# Mutating a minibinder against a Lon N-terminal domain protein

The target was a Lon N-terminal domain-containing protein from Roseimicrobium, possibly one domain of the full chain.

Target sequence: MDSSSQTFDPNPPEDRTLPDRLPVMVLTDCHLFPGCLLPLYIFEERYRLMLTHVLSTNRMFCVGSRESTEEGSPVQPYTTAGLVRACVKQSDGTSQLLLLGLRRIRLTGWVQEKPFKVATIEPVATLPEDLDRARELKRQVLELFANACIEEAKQLRAALEGTHDPELVCDVLSYHFTRCPKLQQKLLAEVSLIKRYEMLLAALQKKKCN

The starting minibinder had 68 residues and three helices: MAKRKSFSKFMLDVIEQEKKENEEVKEKNEEVKELLKIFKKAKKEDDSDENWRLAVLLLQLIFQILRQ

Folding the sequences together gives this model.
């Protein structure tokens, strides 16, 4: 009999209290955005230890992104607090999990290095801005998908149009449709929703200039 | 390749659990049904990076609809 085990967090993400520190999984050129799901395979001993700790406490950690594998390369300070939404531990001791992005945070200091890194954090709020302008930018971005010839583009556009929060739409599109890690880092660090949309629109228009 | 198929099964199991916990959302069930068809089709056709990214996006949209 396979000894796999599976856990599922039923709590709504908006009810989750943000702690003052989080474990950090350091990855190269890998970003998590709020409202987005990041599939992760956990196989390294340090991250197996981190996951055991996380699952026994608040199910939260974040991904810290760096631009190179070079030792000492800095972890970017702007990231997203993550919740282990679902996890299955396999018979070989590795795990598959889905990490759900909760909200933007900034890493403010390091309080543990081993066996896994832990950082102090603070929440990062999106600036209050003109929602009508944000909704117009959402419309412009979604119109770029109107040129797609495939049936899947229609359903994806419809689902995104049905998502009324323009910040969530921007983060979903940034996560899934920008391919440049440096751009993703800039989008994650940007607190102005209008500027996020302008950066996203510019990046998507470059792809359409084929 | 085997890891992506195993992960896809894991994602489907998670969708089914979420649907059970949100039985009251009849209008959302029809939208989820359409997205789930696309997810299953993308999984079948090939294991390309493009199809993997589409599958993850579809999973995320299904979660968002069910949790609204």

The site had two parts. Target strands carrying F8, L37, Y41, R85 and L98 lay mainly against binder helix 1, while target helices carrying Q155, L156, H176 and F177 met binder helices 2 and 3. All structures and binding effects were predicted by computer, not measured.

Each candidate added mutations to the reference, meaning the best design so far. Mutations always name binder residues.

## 1. V14L/E18W

Relative to the starting design, V14L/E18W made the predicted interaction neither stronger nor weaker. In helix 1, the longer L14 kept valine's contacts with target F8 and A86 and also reached L98. W18 gave up glutamate's salt bridge to target R85 and its packing on F8, finding no steady partner. A gain and a loss may have cancelled. The reference stayed.

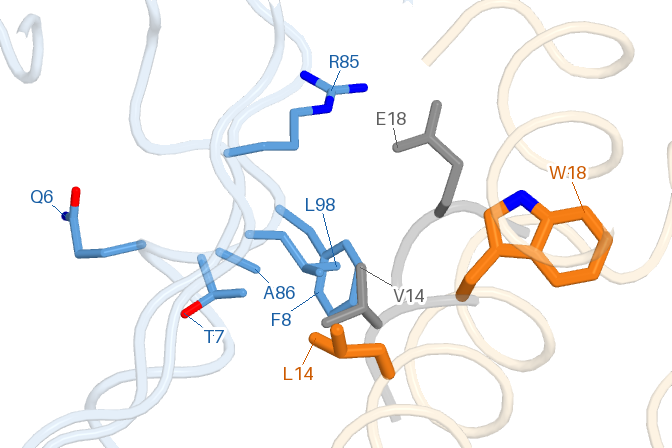
V14L/E18W near target F8, R85, A86 and L98, with old side chains gray, new ones orange and target residues blue. Only one of the repeated predictions is pictured each time, with dashes for its possible hydrogen bonds; the description keeps to bonds found in a majority of the models.

## 2. E18Q/L57W

E18Q/L57W was a large predicted loss for binding and was dropped. No reliable complex emerged, so the new contacts were unknown. L57, in helix 3, had nestled against target L156, H176 and F177, where tryptophan may have been too bulky. Q18 removed a charge, but candidate 1 had tolerated that, making position 57 the likelier cause.

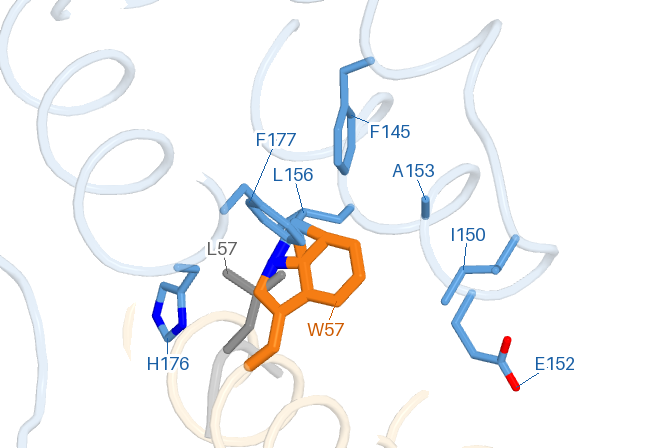
L57W beside target L156, H176 and F177.

## 3. E21M/L57Y

Once E21M/L57Y was introduced, the design was predicted to bind far more weakly, and it was discarded. E21, in helix 1, had rested on target F8, but the candidate could not be placed with confidence. Another aromatic ring at 57 suggested a poor fit there, although M21 could not be excluded.

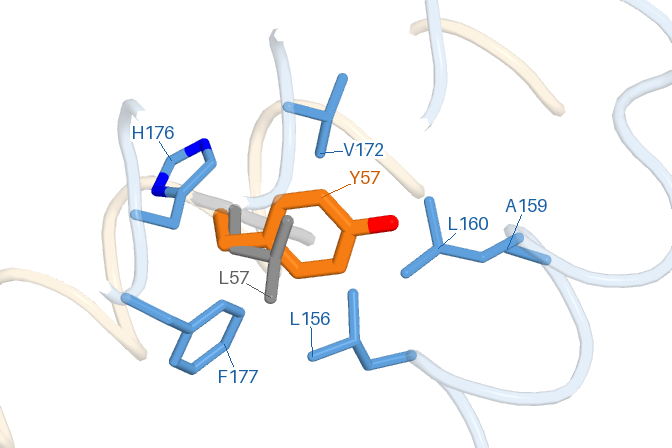
L57Y beside target L156, V172, H176 and F177.

## 4. F10L/Q64N

Predicted affinity following F10L/Q64N turned out higher, making this the new reference. In helix 1, L10 kept phenylalanine's contacts with target A86, L97 and L98, lost C87, V88 and Q96, and gained Q6. In helix 3, N64 settled against target L168, which glutamine had only grazed. Nearby, binder K3 and D13 gained hydrogen bonds to target Q96 and Q6, while binder W52 and V56 left target P39. The smaller side chains may have let the helices reseat, but neither was tested alone.

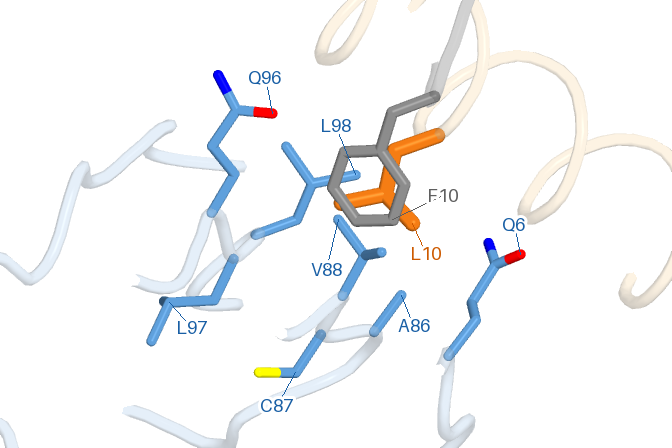
F10L among target Q6, A86, V88, L97 and L98.

## 5. V14I/L57H

V14I/L57H, placed in the reference, shifted predicted binding very unfavorably and was not kept. No dependable binding arrangement was found. V14I added just one carbon to a side chain touching target F8 and R85. L57H put a polar ring into the largely hydrophobic patch at target L156 and F177, which seemed the more disruptive change.

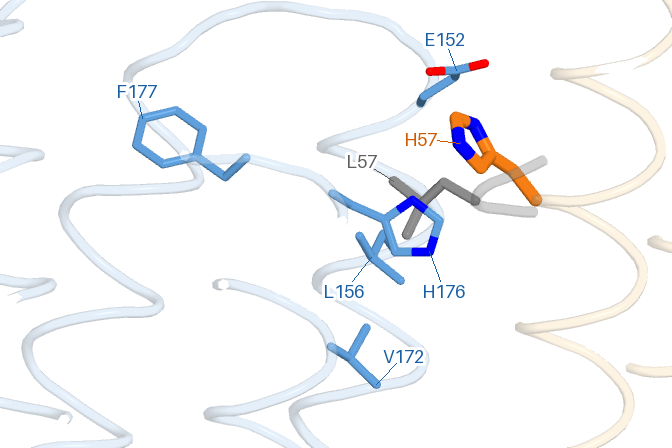
L57H beside target L156, H176 and F177.

## 6. S6K/Q60D

Relative to the reference, S6K/Q60D strengthened the modelled interaction and was carried forward. In helix 1, serine's hydrogen bond to target Q96 gave way to lysine's longer reach, bonding with and lying against Q90. In helix 3, D60 lost glutamine's bond to the target G35 backbone but kept the one to L37, and it hydrogen-bonded to H176 where glutamine had only packed. A carboxylate is a good acceptor for backbone NH groups and histidine, which may have helped. Binder W52 and V56 also regained target P39.

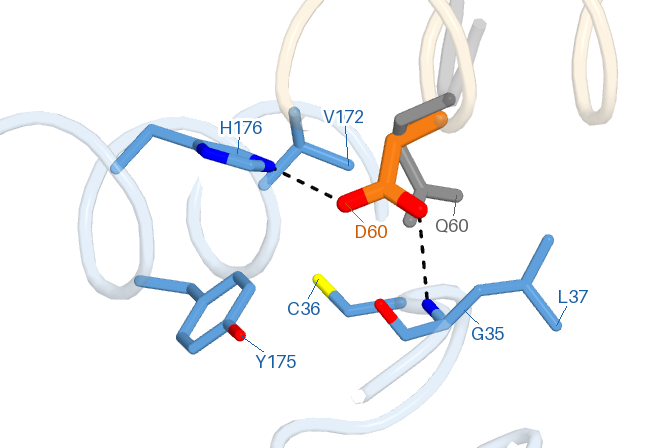
Q60D beside target G35, C36, L37 and H176.

## 7. E18K/E31D

E18K/E31D was predicted to be binding-neutral, leaving the reference in place. K18 exchanged the salt bridge with target R85 for one with target E14, though its positive charge remained near R85. In helix 2, the shorter D31 lost glutamate's hydrogen bond to the target A159 backbone. Neither original bond appeared essential.

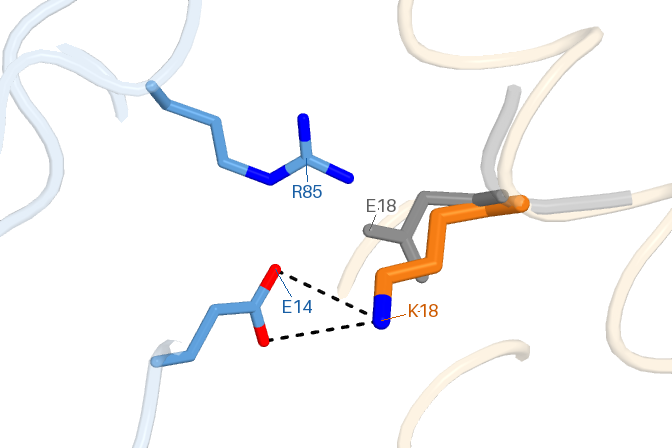
E18K near target E14 and R85.

## 8. D13E/L57Y

With D13E/L57Y introduced, the design became a weaker binder in the prediction and was set aside. In helix 1, E13 preserved aspartate's hydrogen bond to target Q6 and contact with F8. Y57 was accommodated this time, touching leucine's three partners plus target F145 and V172. Extra contacts need not mean a better fit: the ring may have crowded the patch or buried its hydroxyl unfavorably.

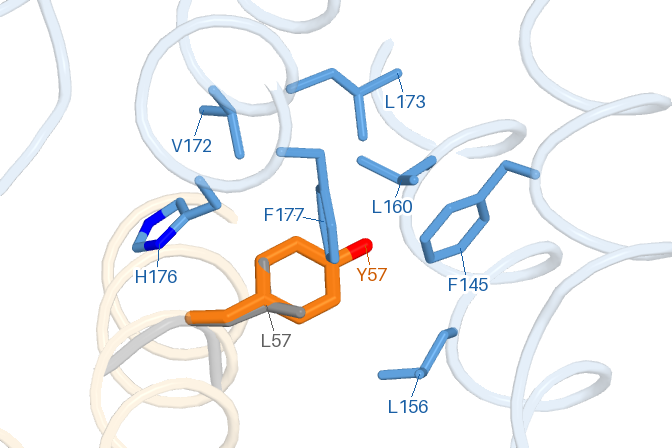
L57Y among target F145, L156, V172, H176 and F177.

## 9. K3R/V56I

Computed affinity following K3R/V56I was essentially unchanged, so the reference stood. In helix 1, R3 still lay against target Y41 and bonded to Q96 through its own backbone, which needs no particular side chain. In helix 3, I56 touched target P39 and H176 just as valine had. Both conservative swaps seemed tolerated, although binder W52 and L59 lost some packing.

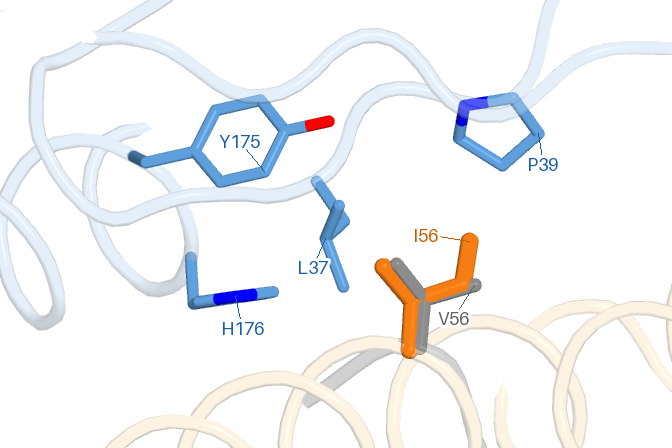
V56I beside target P39 and H176.

## 10. K6R/L35V

Placing K6R/L35V in the reference moved predicted binding sharply in the unfavorable direction, and the pair was rejected. R6 hydrogen-bonded to target Q96 instead of Q90. In helix 2, leucine had covered target Q155 and A159, whereas the shorter valine hardly reached A159. Binder E31 also lost its bond to that residue. Valine favors helices less than leucine does, so helix 2 may have loosened, though R6 could have contributed.

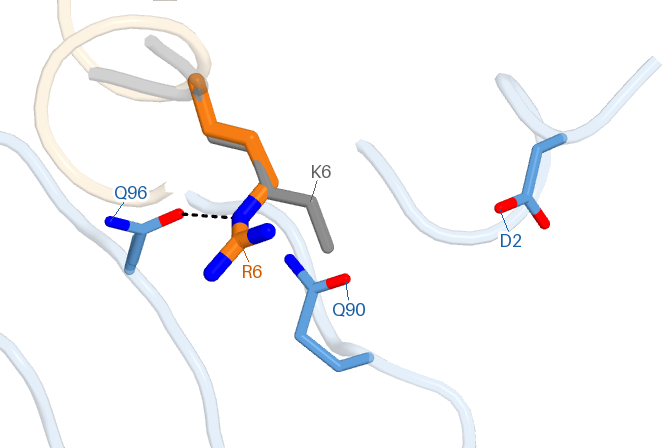
K6R near target Q90 and Q96.

## 11. I38L/N64Q

Compared with the reference, I38L/N64Q weakened the predicted interaction and was not retained. In helix 2, L38 still touched target E152 and Q155. Q64, like the asparagine it replaced, bonded to the target G35 backbone and packed against L168. Binder I65 lost target A159, but the contacts offered no clear explanation.

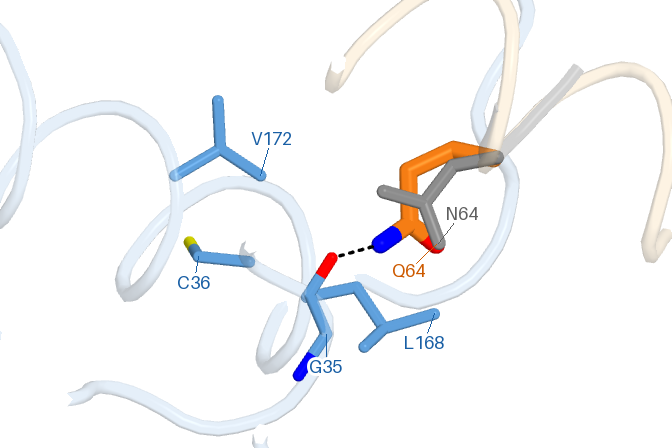
N64Q beside target G35 and L168.

## 12. A2S/F63M

A2S/F63M was a predicted gain for binding and became the reference. Loop position 2 had no steady target contact before or after. In helix 3, M63 kept phenylalanine's contact with target L37 but released L100. Elsewhere, binder F7, V14 and R67 gained target Y41, A86 and P13, respectively. Flexible methionine may have let its neighbors settle, though an indirect effect of S2 remained possible.

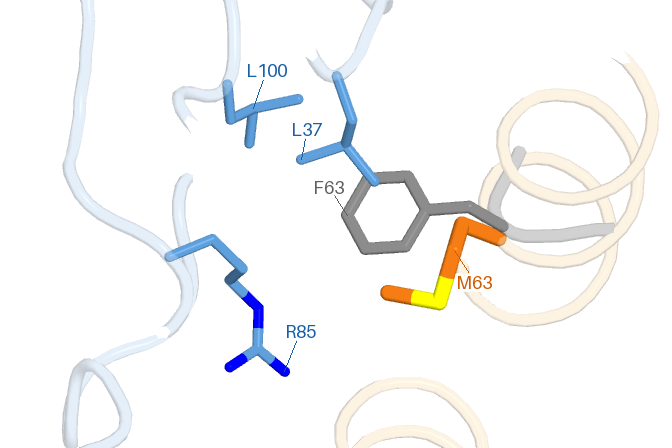
F63M near target L37, R85 and L100.

## 13. D13T/I65K

Once D13T/I65K was introduced, the design was expected to bind less tightly, so the reference remained. T13 lost aspartate's hydrogen bond to target Q6 and its contact with F8, and binder V14 and Q17 slipped off F8 too. In helix 3, K65 bonded to the target G162 backbone, where isoleucine had only brushed A159. That bond apparently did not repay the losses along helix 1.

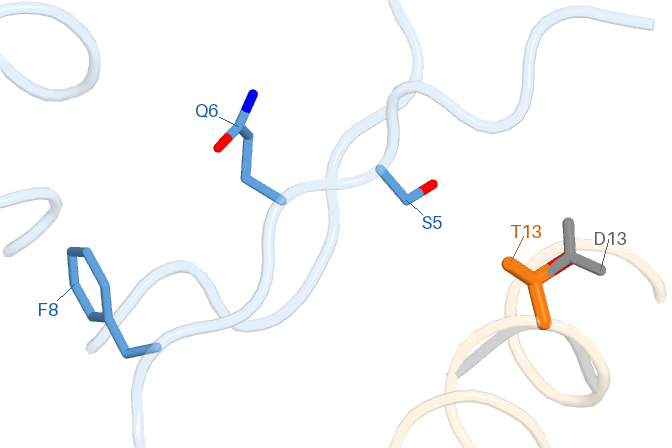
D13T near target Q6 and F8.

## 14. F7Y/E31L

Modelled affinity following F7Y/E31L came out lower, and the candidate was dropped. In helix 1, phenylalanine had packed against target P39, L40, Y41 and Q96. Tyrosine kept P39 and Q96, added L98, and hydrogen-bonded to the L40 and Y41 backbone. L31 touched target A158 and A159 but lost glutamate's hydrogen bond, a loss tolerated in candidate 7. Burying a hydroxyl costs its bonds to water, so Y7 may have been a poor trade. Binder E21 also lost a salt bridge to target R85.

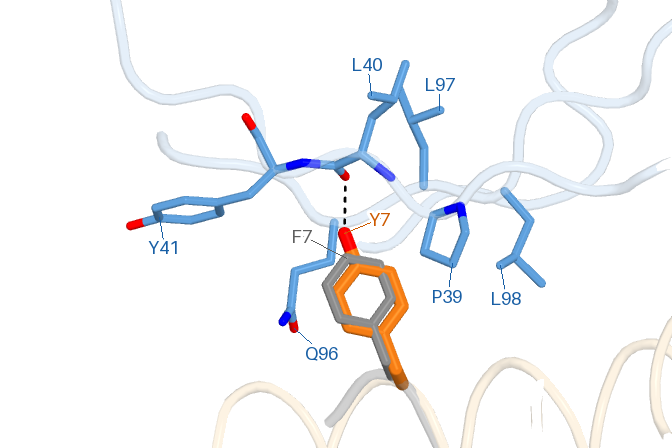
F7Y among target P39, L40, Y41 and Q96.

## 15. D13K/V14I

D13K/V14I, added to the reference, shifted predicted binding favorably and was kept. Despite reversing the charge, K13 retained the hydrogen bond to target Q6 and the contact with F8, and it added packing on Q6. Reach and hydrogen bonding thus seemed more important than charge. I14 touched target F8, R85 and L98 but no longer A86, and binder Q17 gained a bond to R85. This success with V14I further implicated L57H in candidate 5.

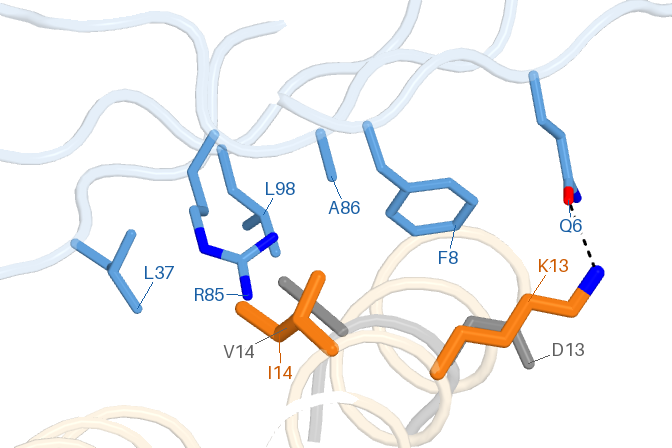
D13K/V14I near target Q6, F8, R85 and L98.

## The resulting design

Candidate 15 was the best overall, carrying A2S/S6K/F10L/D13K/V14I/Q60D/F63M/Q64N. It was predicted to bind far better than the starting design, with a confidently modelled interface.

Final sequence: MSKRKKFSKLMLKIIEQEKKENEEVKEKNEEVKELLKIFKKAKKEDDSDENWRLAVLLLDLIMNILRQ

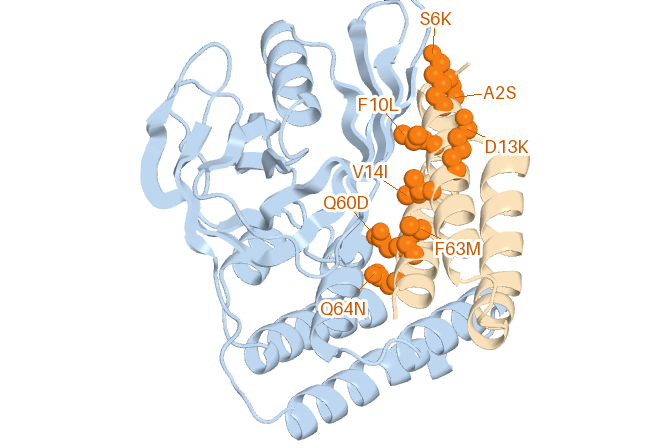
The final complex, with the target pale blue, the binder pale orange and mutated side chains as orange spheres.

## What this target wants

Because mutations came in pairs, preferences at single positions remained inferences. On helix 1, the predictions favored hydrophobic F7, L10, M11 and I14 over the target strands around P39, F8 and L98. They also favored lysine at 6 and a side chain at 13 able to bond with target Q6 while covering F8. Position 18 tolerated varied chemistry.

Against the target helices, they favored aliphatic side chains: binder L35 and I38 near target Q155, and binder L57, L58 and L61 around target L156. Short polar D60 and N64 supplied hydrogen bonds to target H176 and the L37 and G35 backbone, while flexible M63 covered target L37.

Above all, the predictions argued against rings at binder position 57, since every candidate with one fared worse. More tentatively, they disfavored valine at 35, arginine at 6, threonine at 13 and tyrosine at 7.